A minibinder against a Verrucomicrobiota response regulator

The surface this binder covers, on a response regulator from Verrucomicrobiota, is made mostly of helices and neighbouring loops, with a little strand. It mixes aromatic and aliphatic side chains with a number of acidic ones.

The target sequence, which may be one domain of the protein, is: MPTRILAVDDEPEITDLIRYHLTRAGYEVDTAANGWEALAAIQQNRPDLMLLDLMLPDLDGFGVCEILRREVTTATIPIVIISAWASPDSRNLGLELGALDYITKPFSPRVLVERVNRLTAQRADRAAK

The starting design is a helical minibinder of 63 residues: PSLKEIEEIYEALKKRFHFFERKLKEAIANGADPEIIEEYASLAEATFESIVATFRVLRRMRQ

Folding the sequences together gives this model.
Amino acid sequence: MPTRILAVDDEPEITDLIRYHLTRAGYEVDTAANGWEALAAIQQNRPDLMLLDLMLPDLDGFGVCEILRREVTTATIPIVIISAWASPDSRNLGLELGALDYITKPFSPRVLVERVNRLTAQRADRAAK
Amino acid sequence: PSLKEIEEIYEALKKRFHFFERKLKEAIANGADPEIIEEYASLAEATFESIVATFRVLRRMRQ
Repeated sequence: MPTRILAVDDEPEITDLIRYHLTRAGYEVDTAANGWEALAAIQQNRPDLMLLDLMLPDLDGFGVCEILRREVTTATIPIVIISAWASPDSRNLGLELGALDYITKPFSPRVLVERVNRLTAQRADRAAK
Repeated sequence: PSLKEIEEIYEALKKRFHFFERKLKEAIANGADPEIIEEYASLAEATFESIVATFRVLRRMRQ
């Protein structure tokens, strides 16, 4: 089964861009436009990696991270934060909440695919042994 | 301040941030003067930093 990515961003241009490039790279991509949709999607079909915007309408990305960390079944989902808004404090908080990486917008689709490839390859190696 | 008061501040900051972000996007789309665009961007950024700081307080209070 292909590696499953959940991309969470309230801007459809961003989720369309991510879906296009990651699907071409061989990933199965689901999308969500807000935090509660993201949580529902995770319960329905657990992703192998989540790309998460922090400033979502309704439940924000900080809240999503916090909820996922509290549940045993979701606490290990790898999270990469993608946000237009970055500072040392926000980056540090994202990492404290368990994010593996923090990528600022605008981002190169090529660089995004390369980072996702690296992260999923590292995790496949650990799962194999 | 009480947990409820900090939660109310957090929600108000998020509303303020979304207002400034909307104004920023509108100004860019309408080709506003660079000074107007920069002012909204600065207000959104400052509000985002306040949101981050306030969320840290909430995390500590909820432990």

Nothing here has been assayed, so every structure and every effect on binding is a model's prediction. The starting design is the first running best, and it cannot be placed on the target with confidence.

The first variant changes the binder's F to K at position 48 and R to A at position 59, and as far as binding goes, the pair is predicted to be neutral. The second helix trades an aromatic ring for a charge and loses a charge further along. Neither design docks convincingly, so the tie says little about either position, and the starting design stays.

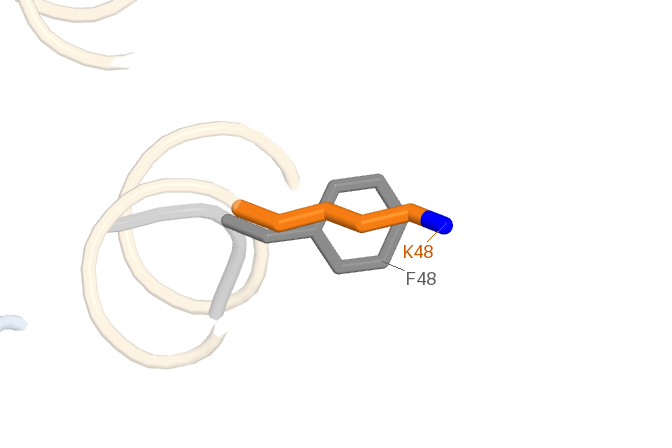
F to K at position 48, with the old binder overlaid on the new pose; old side chains are gray, new ones orange and target residues blue, though none is near enough to draw here. In every panel, a dashed line is a polar contact in that particular model; only those that persist from model to model count as bonds in the text.

Once T to A at position 54 and F to M at position 55 are introduced, predicted binding becomes weaker. These neighbours in the second helix lose a hydroxyl and a rigid ring. Alanine and methionine both suit helices, so poorer helix formation is an unlikely cause, but there are no reliable contacts to suggest another.

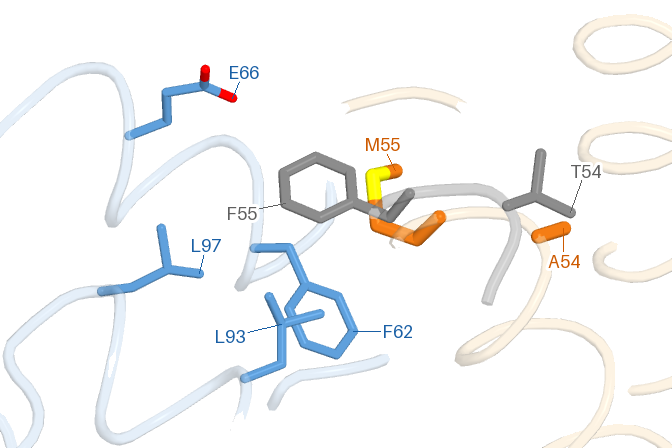
T to A at position 54 and F to M at position 55, with target F62, E66, L93 and L97.

With S to E at position 42 and V to I at position 52, computed binding deteriorates relative to the running best. The second helix gains a negative charge and a slightly bulkier branched side chain. With the placement uncertain, neither can be tied to a target residue.

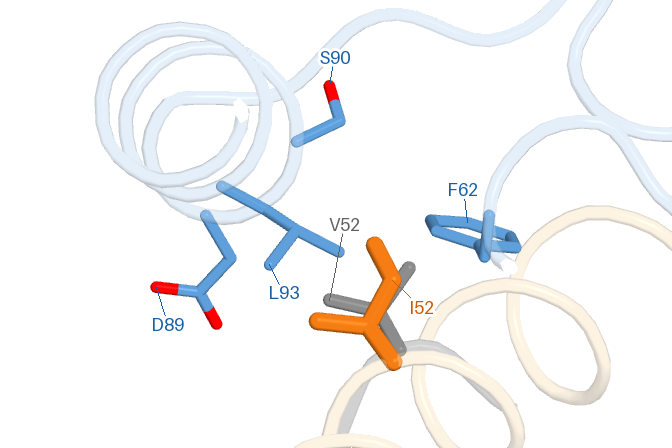
V to I at position 52, with target F62, D89, S90 and L93.

The variant with E to K at position 21 and F to A at position 55 is predicted to bind worse. It reverses a charge in the first helix and cuts a ring in the second back to a methyl group. Lost hydrophobic surface may matter, though no dependable complex supports that guess.

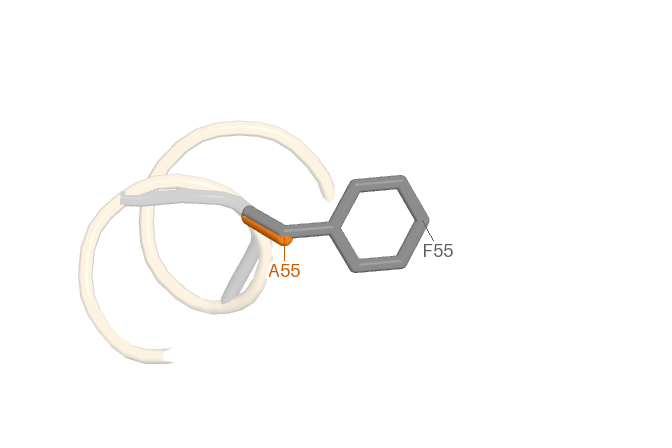
F to A at position 55, with the old binder overlaid on the new pose and no target residue in drawing range.

Changing E to D at position 45 and I to T at position 51 yields a binder expected to grip the target less firmly. Both new residues favor helices less than those they replace, which could unsettle the second helix. The binding mode remains unresolved.

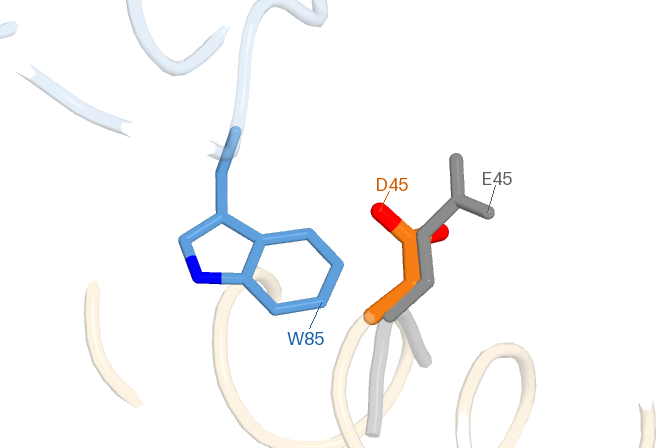
E to D at position 45, with target W85.

If the binder takes on E to S at position 45 and F to T at position 55, its engagement is predicted to be impaired. Both second-helix positions become small and polar, offering less surface to bury. Again there are no trustworthy contacts to explain the loss.

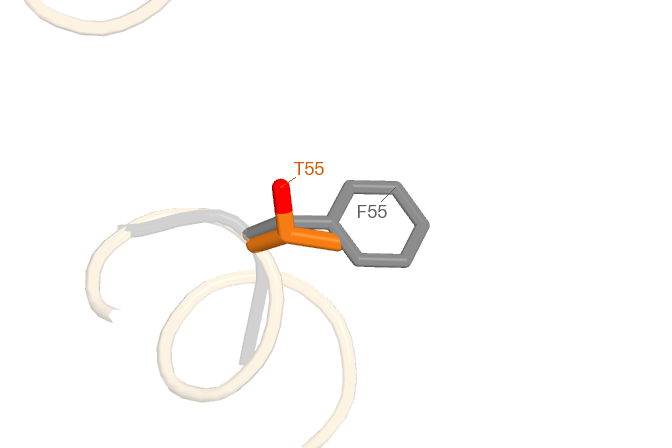
F to T at position 55, with the old binder superposed on the new pose and no target residue near enough to show.

For binding the target, K to H at position 14 with R to H at position 56 is modelled as detrimental. Each helix gives up a long cation for a shorter, mostly neutral ring. That could reduce attraction to an acidic surface, although the docking is too uncertain to identify partners.

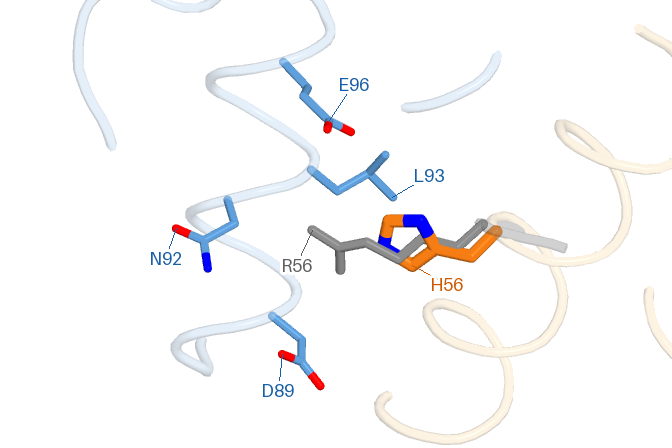
R to H at position 56, with target D89, N92, L93 and E96.

Once E to Q at position 49 and I to L at position 51 are introduced, the design is predicted to be a weaker binder. These are conservative substitutions in the second helix, removing a charge and moving a branch point. Without a settled pose, the result goes unexplained.

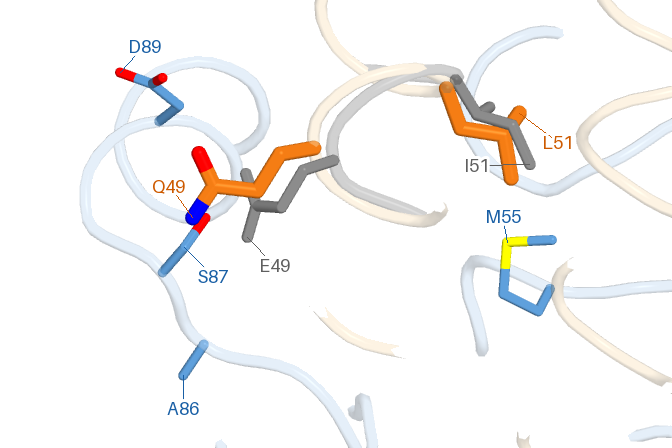
E to Q at position 49 and I to L at position 51, with target M55, A86, S87 and D89.

With H to V at position 18 and R to N at position 59, predicted binding deteriorates. The first helix gains a beta-branched residue and the second swaps a charge for a short amide. Neither is a strong helix former, but the complex is too poorly defined to go further.

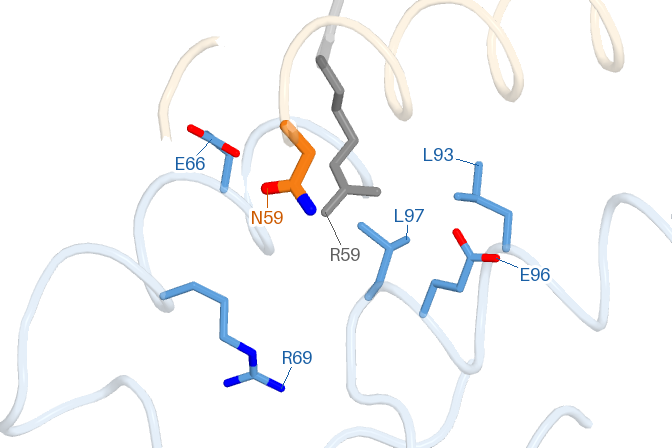
R to N at position 59, with target E66, R69, L93, E96 and L97.

The variant carrying H to I at position 18 and F to S at position 55 binds worse in the prediction. Added hydrophobic bulk on the first helix accompanies the loss of a ring on the second. The binder still has no definite seat, and the two effects cannot be separated.

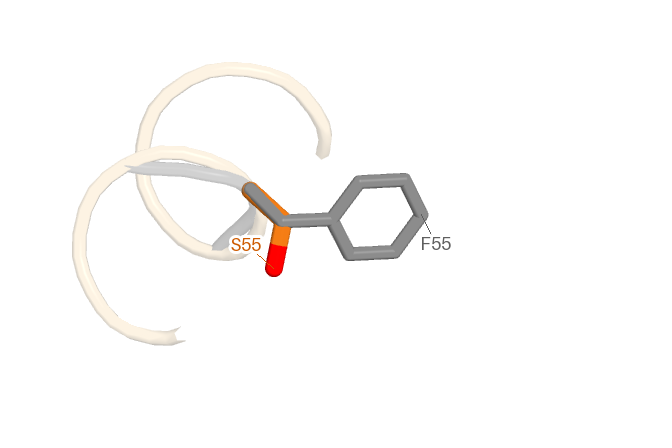
F to S at position 55, with the old binder laid over the new pose and no target residue close enough to appear.

Changing F to V at position 17 and E to L at position 21 yields a binder computed to grip less firmly. These residues lie a turn apart on the first helix, and both become aliphatic. No reliable contacts show why that fares worse.

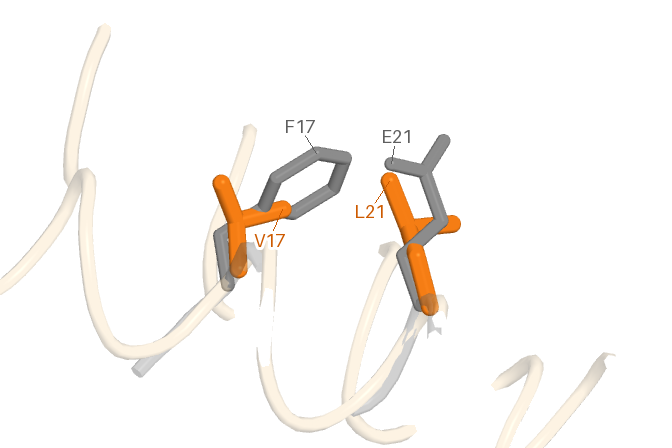
F to V at position 17 and E to L at position 21, with the old binder overlaid on the new pose and no target residue in drawing range.

If the binder takes on E to M at position 39 and R to E at position 60, its engagement is predicted to be greatly enhanced. This becomes the running best, and both substitutions are carried forward. The binder now has a defined pose, yet neither new residue keeps steady contact with the target, so direct contacts do not explain the gain. They lie toward opposite ends of the second helix and may act through its conformation or charge distribution. Either or both could be responsible.

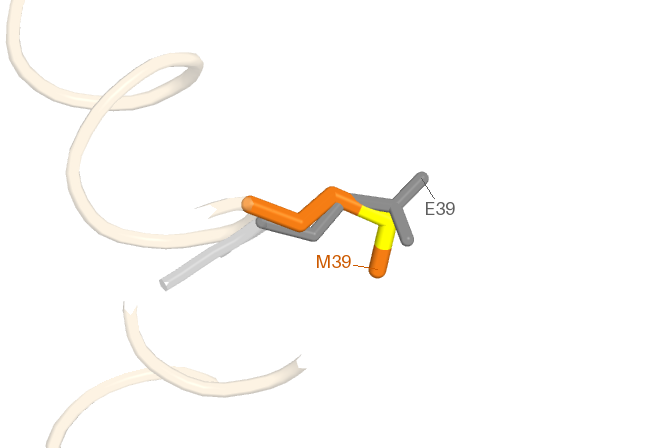
E to M at position 39, with no target residue near enough to draw.

As far as predicted binding goes, H to F at position 18 with F to M at position 55 is strongly detrimental. In the running best, binder H18 rests against target M55, and binder F55 lies against target F62, E66, L93 and L97. The new methionine keeps only E66 and L97, while binder F18 spreads over target L54, M55, D60 and F62.

The pose shifts as well. Binder K14 and F17 reach target F62, but binder Y10 and K14 lose their hydrogen bonds to target D60 and the D58 backbone, and binder E21 approaches the like charge of target D53. The added packing apparently cannot pay for these disruptions.

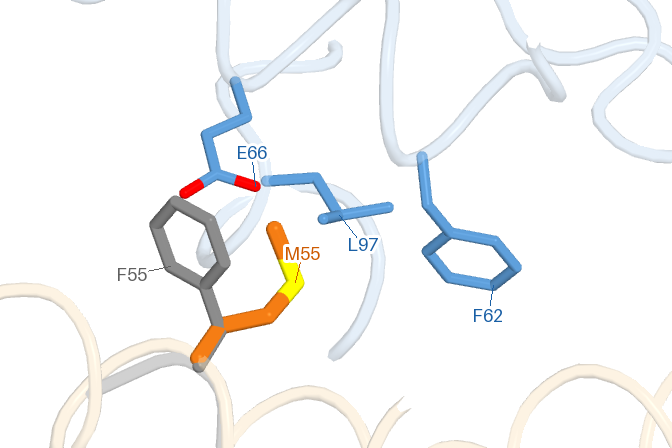
F to M at position 55, with the old binder overlaid on the new pose, beside target F62, E66 and L97.

Once F to I at position 48 and R to Y at position 59 are introduced, predicted binding becomes far weaker. Binder F48 nestles among target L54, M55, F62, W85, A86 and S90, whereas isoleucine reaches only W85. At position 59, tyrosine keeps contact with target L97, meets E66 and hydrogen bonds to R69, but loses the arginine's salt bridge to E96. Hydrogen bonds from binder E21 to target W85 and from binder R56 to the target D89 backbone also go. An underfilled hydrophobic patch and a lost charge pair are both plausible causes.

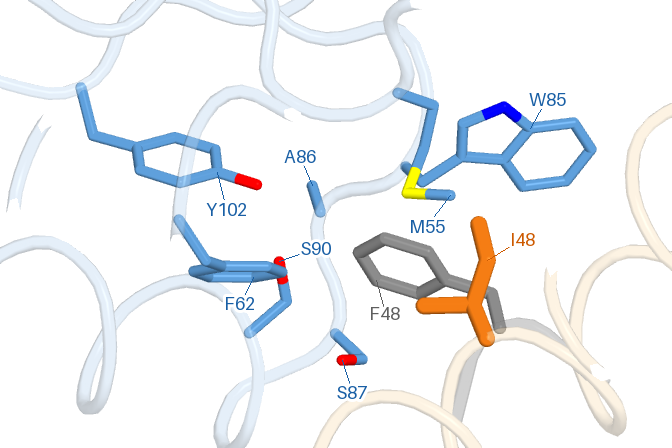
F to I at position 48, with target M55, F62, W85, A86, S87, S90 and Y102.

With A to R at position 41 and F to I at position 55, modelled binding deteriorates. Position 41, on the second helix, only grazes target W85 with either side chain. Isoleucine holds on to target F62 and L93 but not E66 or L97. Target E66 exchanges its salt bridge with binder R62 for one with R59, and binder Y10 no longer leans on target D60. The isoleucine probably covers too little of the patch the ring spanned.

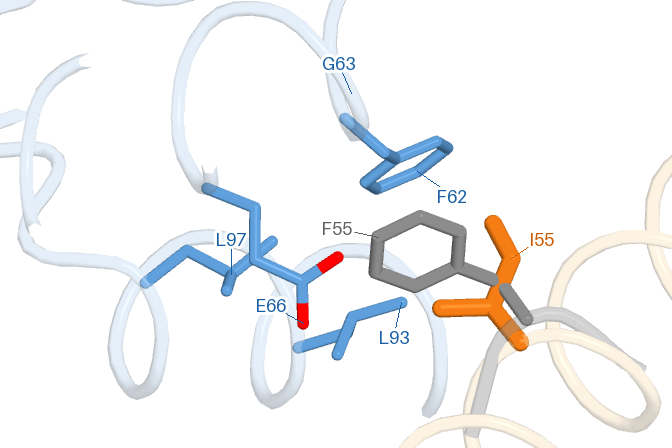
F to I at position 55, with target F62, G63, E66, L93 and L97.

The variant with E to K at position 21 and F to M at position 55 is predicted to bind far worse. Lysine gives up the glutamate's hydrogen bond to target W85 for a salt bridge with target D10, and methionine retains only target F62 and L93. Binder H18 gains a hydrogen bond to the target L56 backbone, but binder L24, F48 and V52 lose contact with target W85, A86 and F62, respectively. The new polar contacts seem a poor exchange for looser packing along both helices.

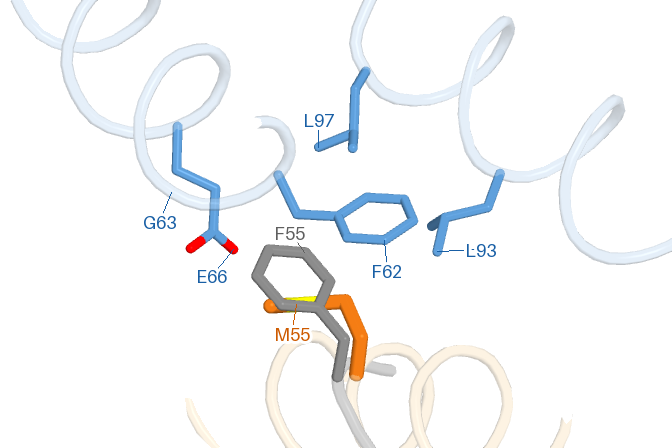
F to M at position 55, with target F62, G63, E66, L93 and L97.

Changing F to G at position 48 and R to N at position 56 yields a binder expected to grip far less firmly, with no dependable pose. Glycine removes the ring from the patch around target M55 and W85 and may loosen the helix. Binder R56 had formed salt bridges with target D89 and E96, hydrogen bonded to the D89 backbone and lain against L93. Asparagine has neither its charge nor its reach, so either loss could be decisive.

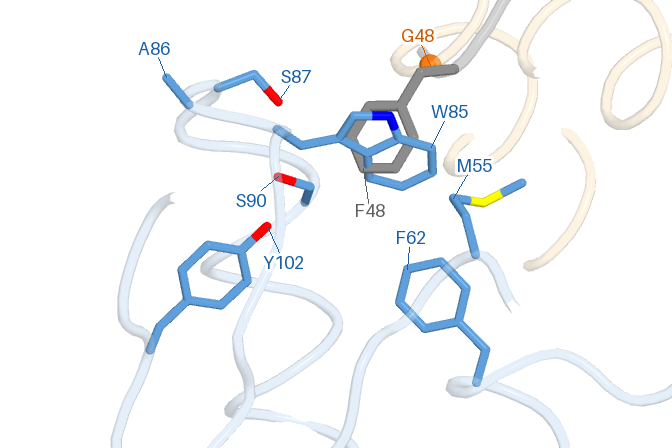
F to G at position 48, with target M55, F62, W85, A86, S87, S90 and Y102.

If the binder takes on K to Y at position 14 and F to N at position 55, its engagement is predicted to be severely impaired, and its placement becomes uncertain. Binder K14 had paired with target D60 and hydrogen bonded to the D58 backbone, and tyrosine cannot supply that charge. Asparagine puts a polar amide where the ring met target F62, L93 and L97. Both helices probably lose an anchor.

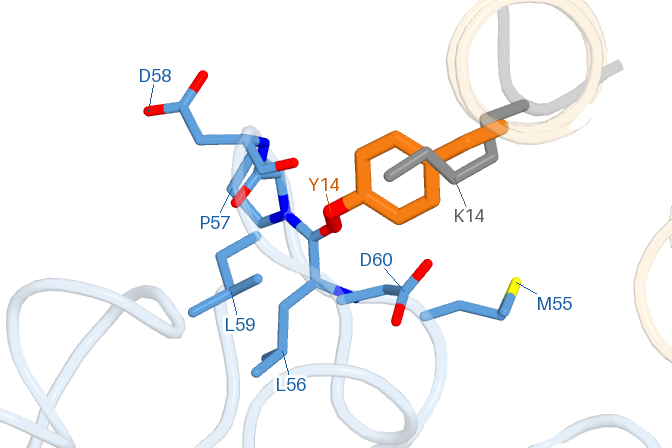
K to Y at position 14, with target residues M55 through D60.

For binding the target, E to F at position 45 with S to E at position 50 is predicted to be beneficial, and both are kept in the new running best. Binder E45 only brushed target W85, whereas phenylalanine settles against both W85 and S87. Position 50 has no lasting target contact before or after. Aromatic packing on the tryptophan is the natural explanation, but no variant separates it from an indirect effect of the new glutamate.

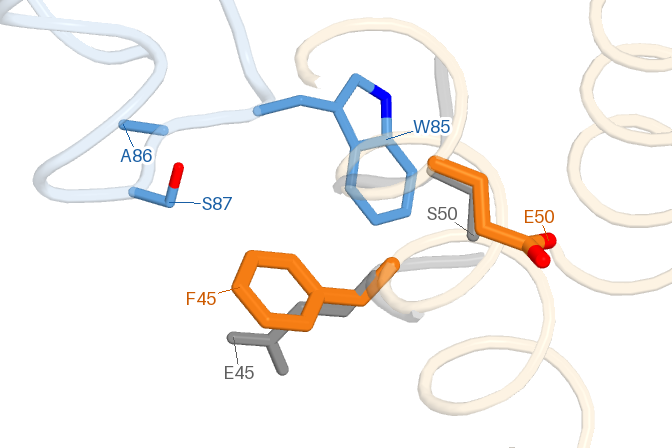
E to F at position 45 and S to E at position 50, with target W85, A86 and S87.

That variant is the overall best, with a confidently modelled interface and far better predicted binding than the start. It carries M39, F45, E50 and E60, and its sequence is: PSLKEIEEIYEALKKRFHFFERKLKEAIANGADPEIIEMYASLAFATFEEIVATFRVLREMRQ

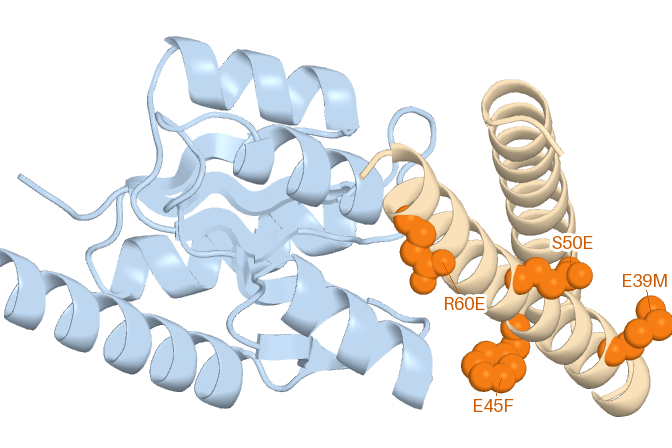
The whole final complex, with the target pale blue, the binder pale orange and side chains that differ from the start as orange spheres.

The predictions favor a stripe of large hydrophobic side chains along the binder's second helix. Binder F48 covers target L54, M55, W85, A86 and S90, while binder F55 covers target F62, G63, E66, L93 and L97. Binder V52 fills the space between them, and A44 and F45 extend the stripe over target W85. From the first helix, F17 and L24 also enclose that tryptophan and E21 hydrogen bonds to it, while H18 meets target M55 and the L56 backbone.

Around this core, the predictions favor long cations facing the target's acids: binder K14 with target D60, K25 with E11, R56 with D89 and E96, R59 with E96, and R62 with E66, although R62 also lies near the like charge of target R70. Binder Y10 adds a hydrogen bond to target D60. Binder M39 and E60 are worth keeping together, since the defined pose arrives with them.

The clearest thing to avoid is replacing binder F55 with an aliphatic or polar residue, since every such variant is predicted to bind worse. Once the pose is established, shrinking F48, removing the charges at 14, 56 or 59, and reversing the charge at 21 all accompany large predicted losses too. Because every substitution comes paired with another, these preferences are inferences, best supported for the phenylalanines at 55 and 48.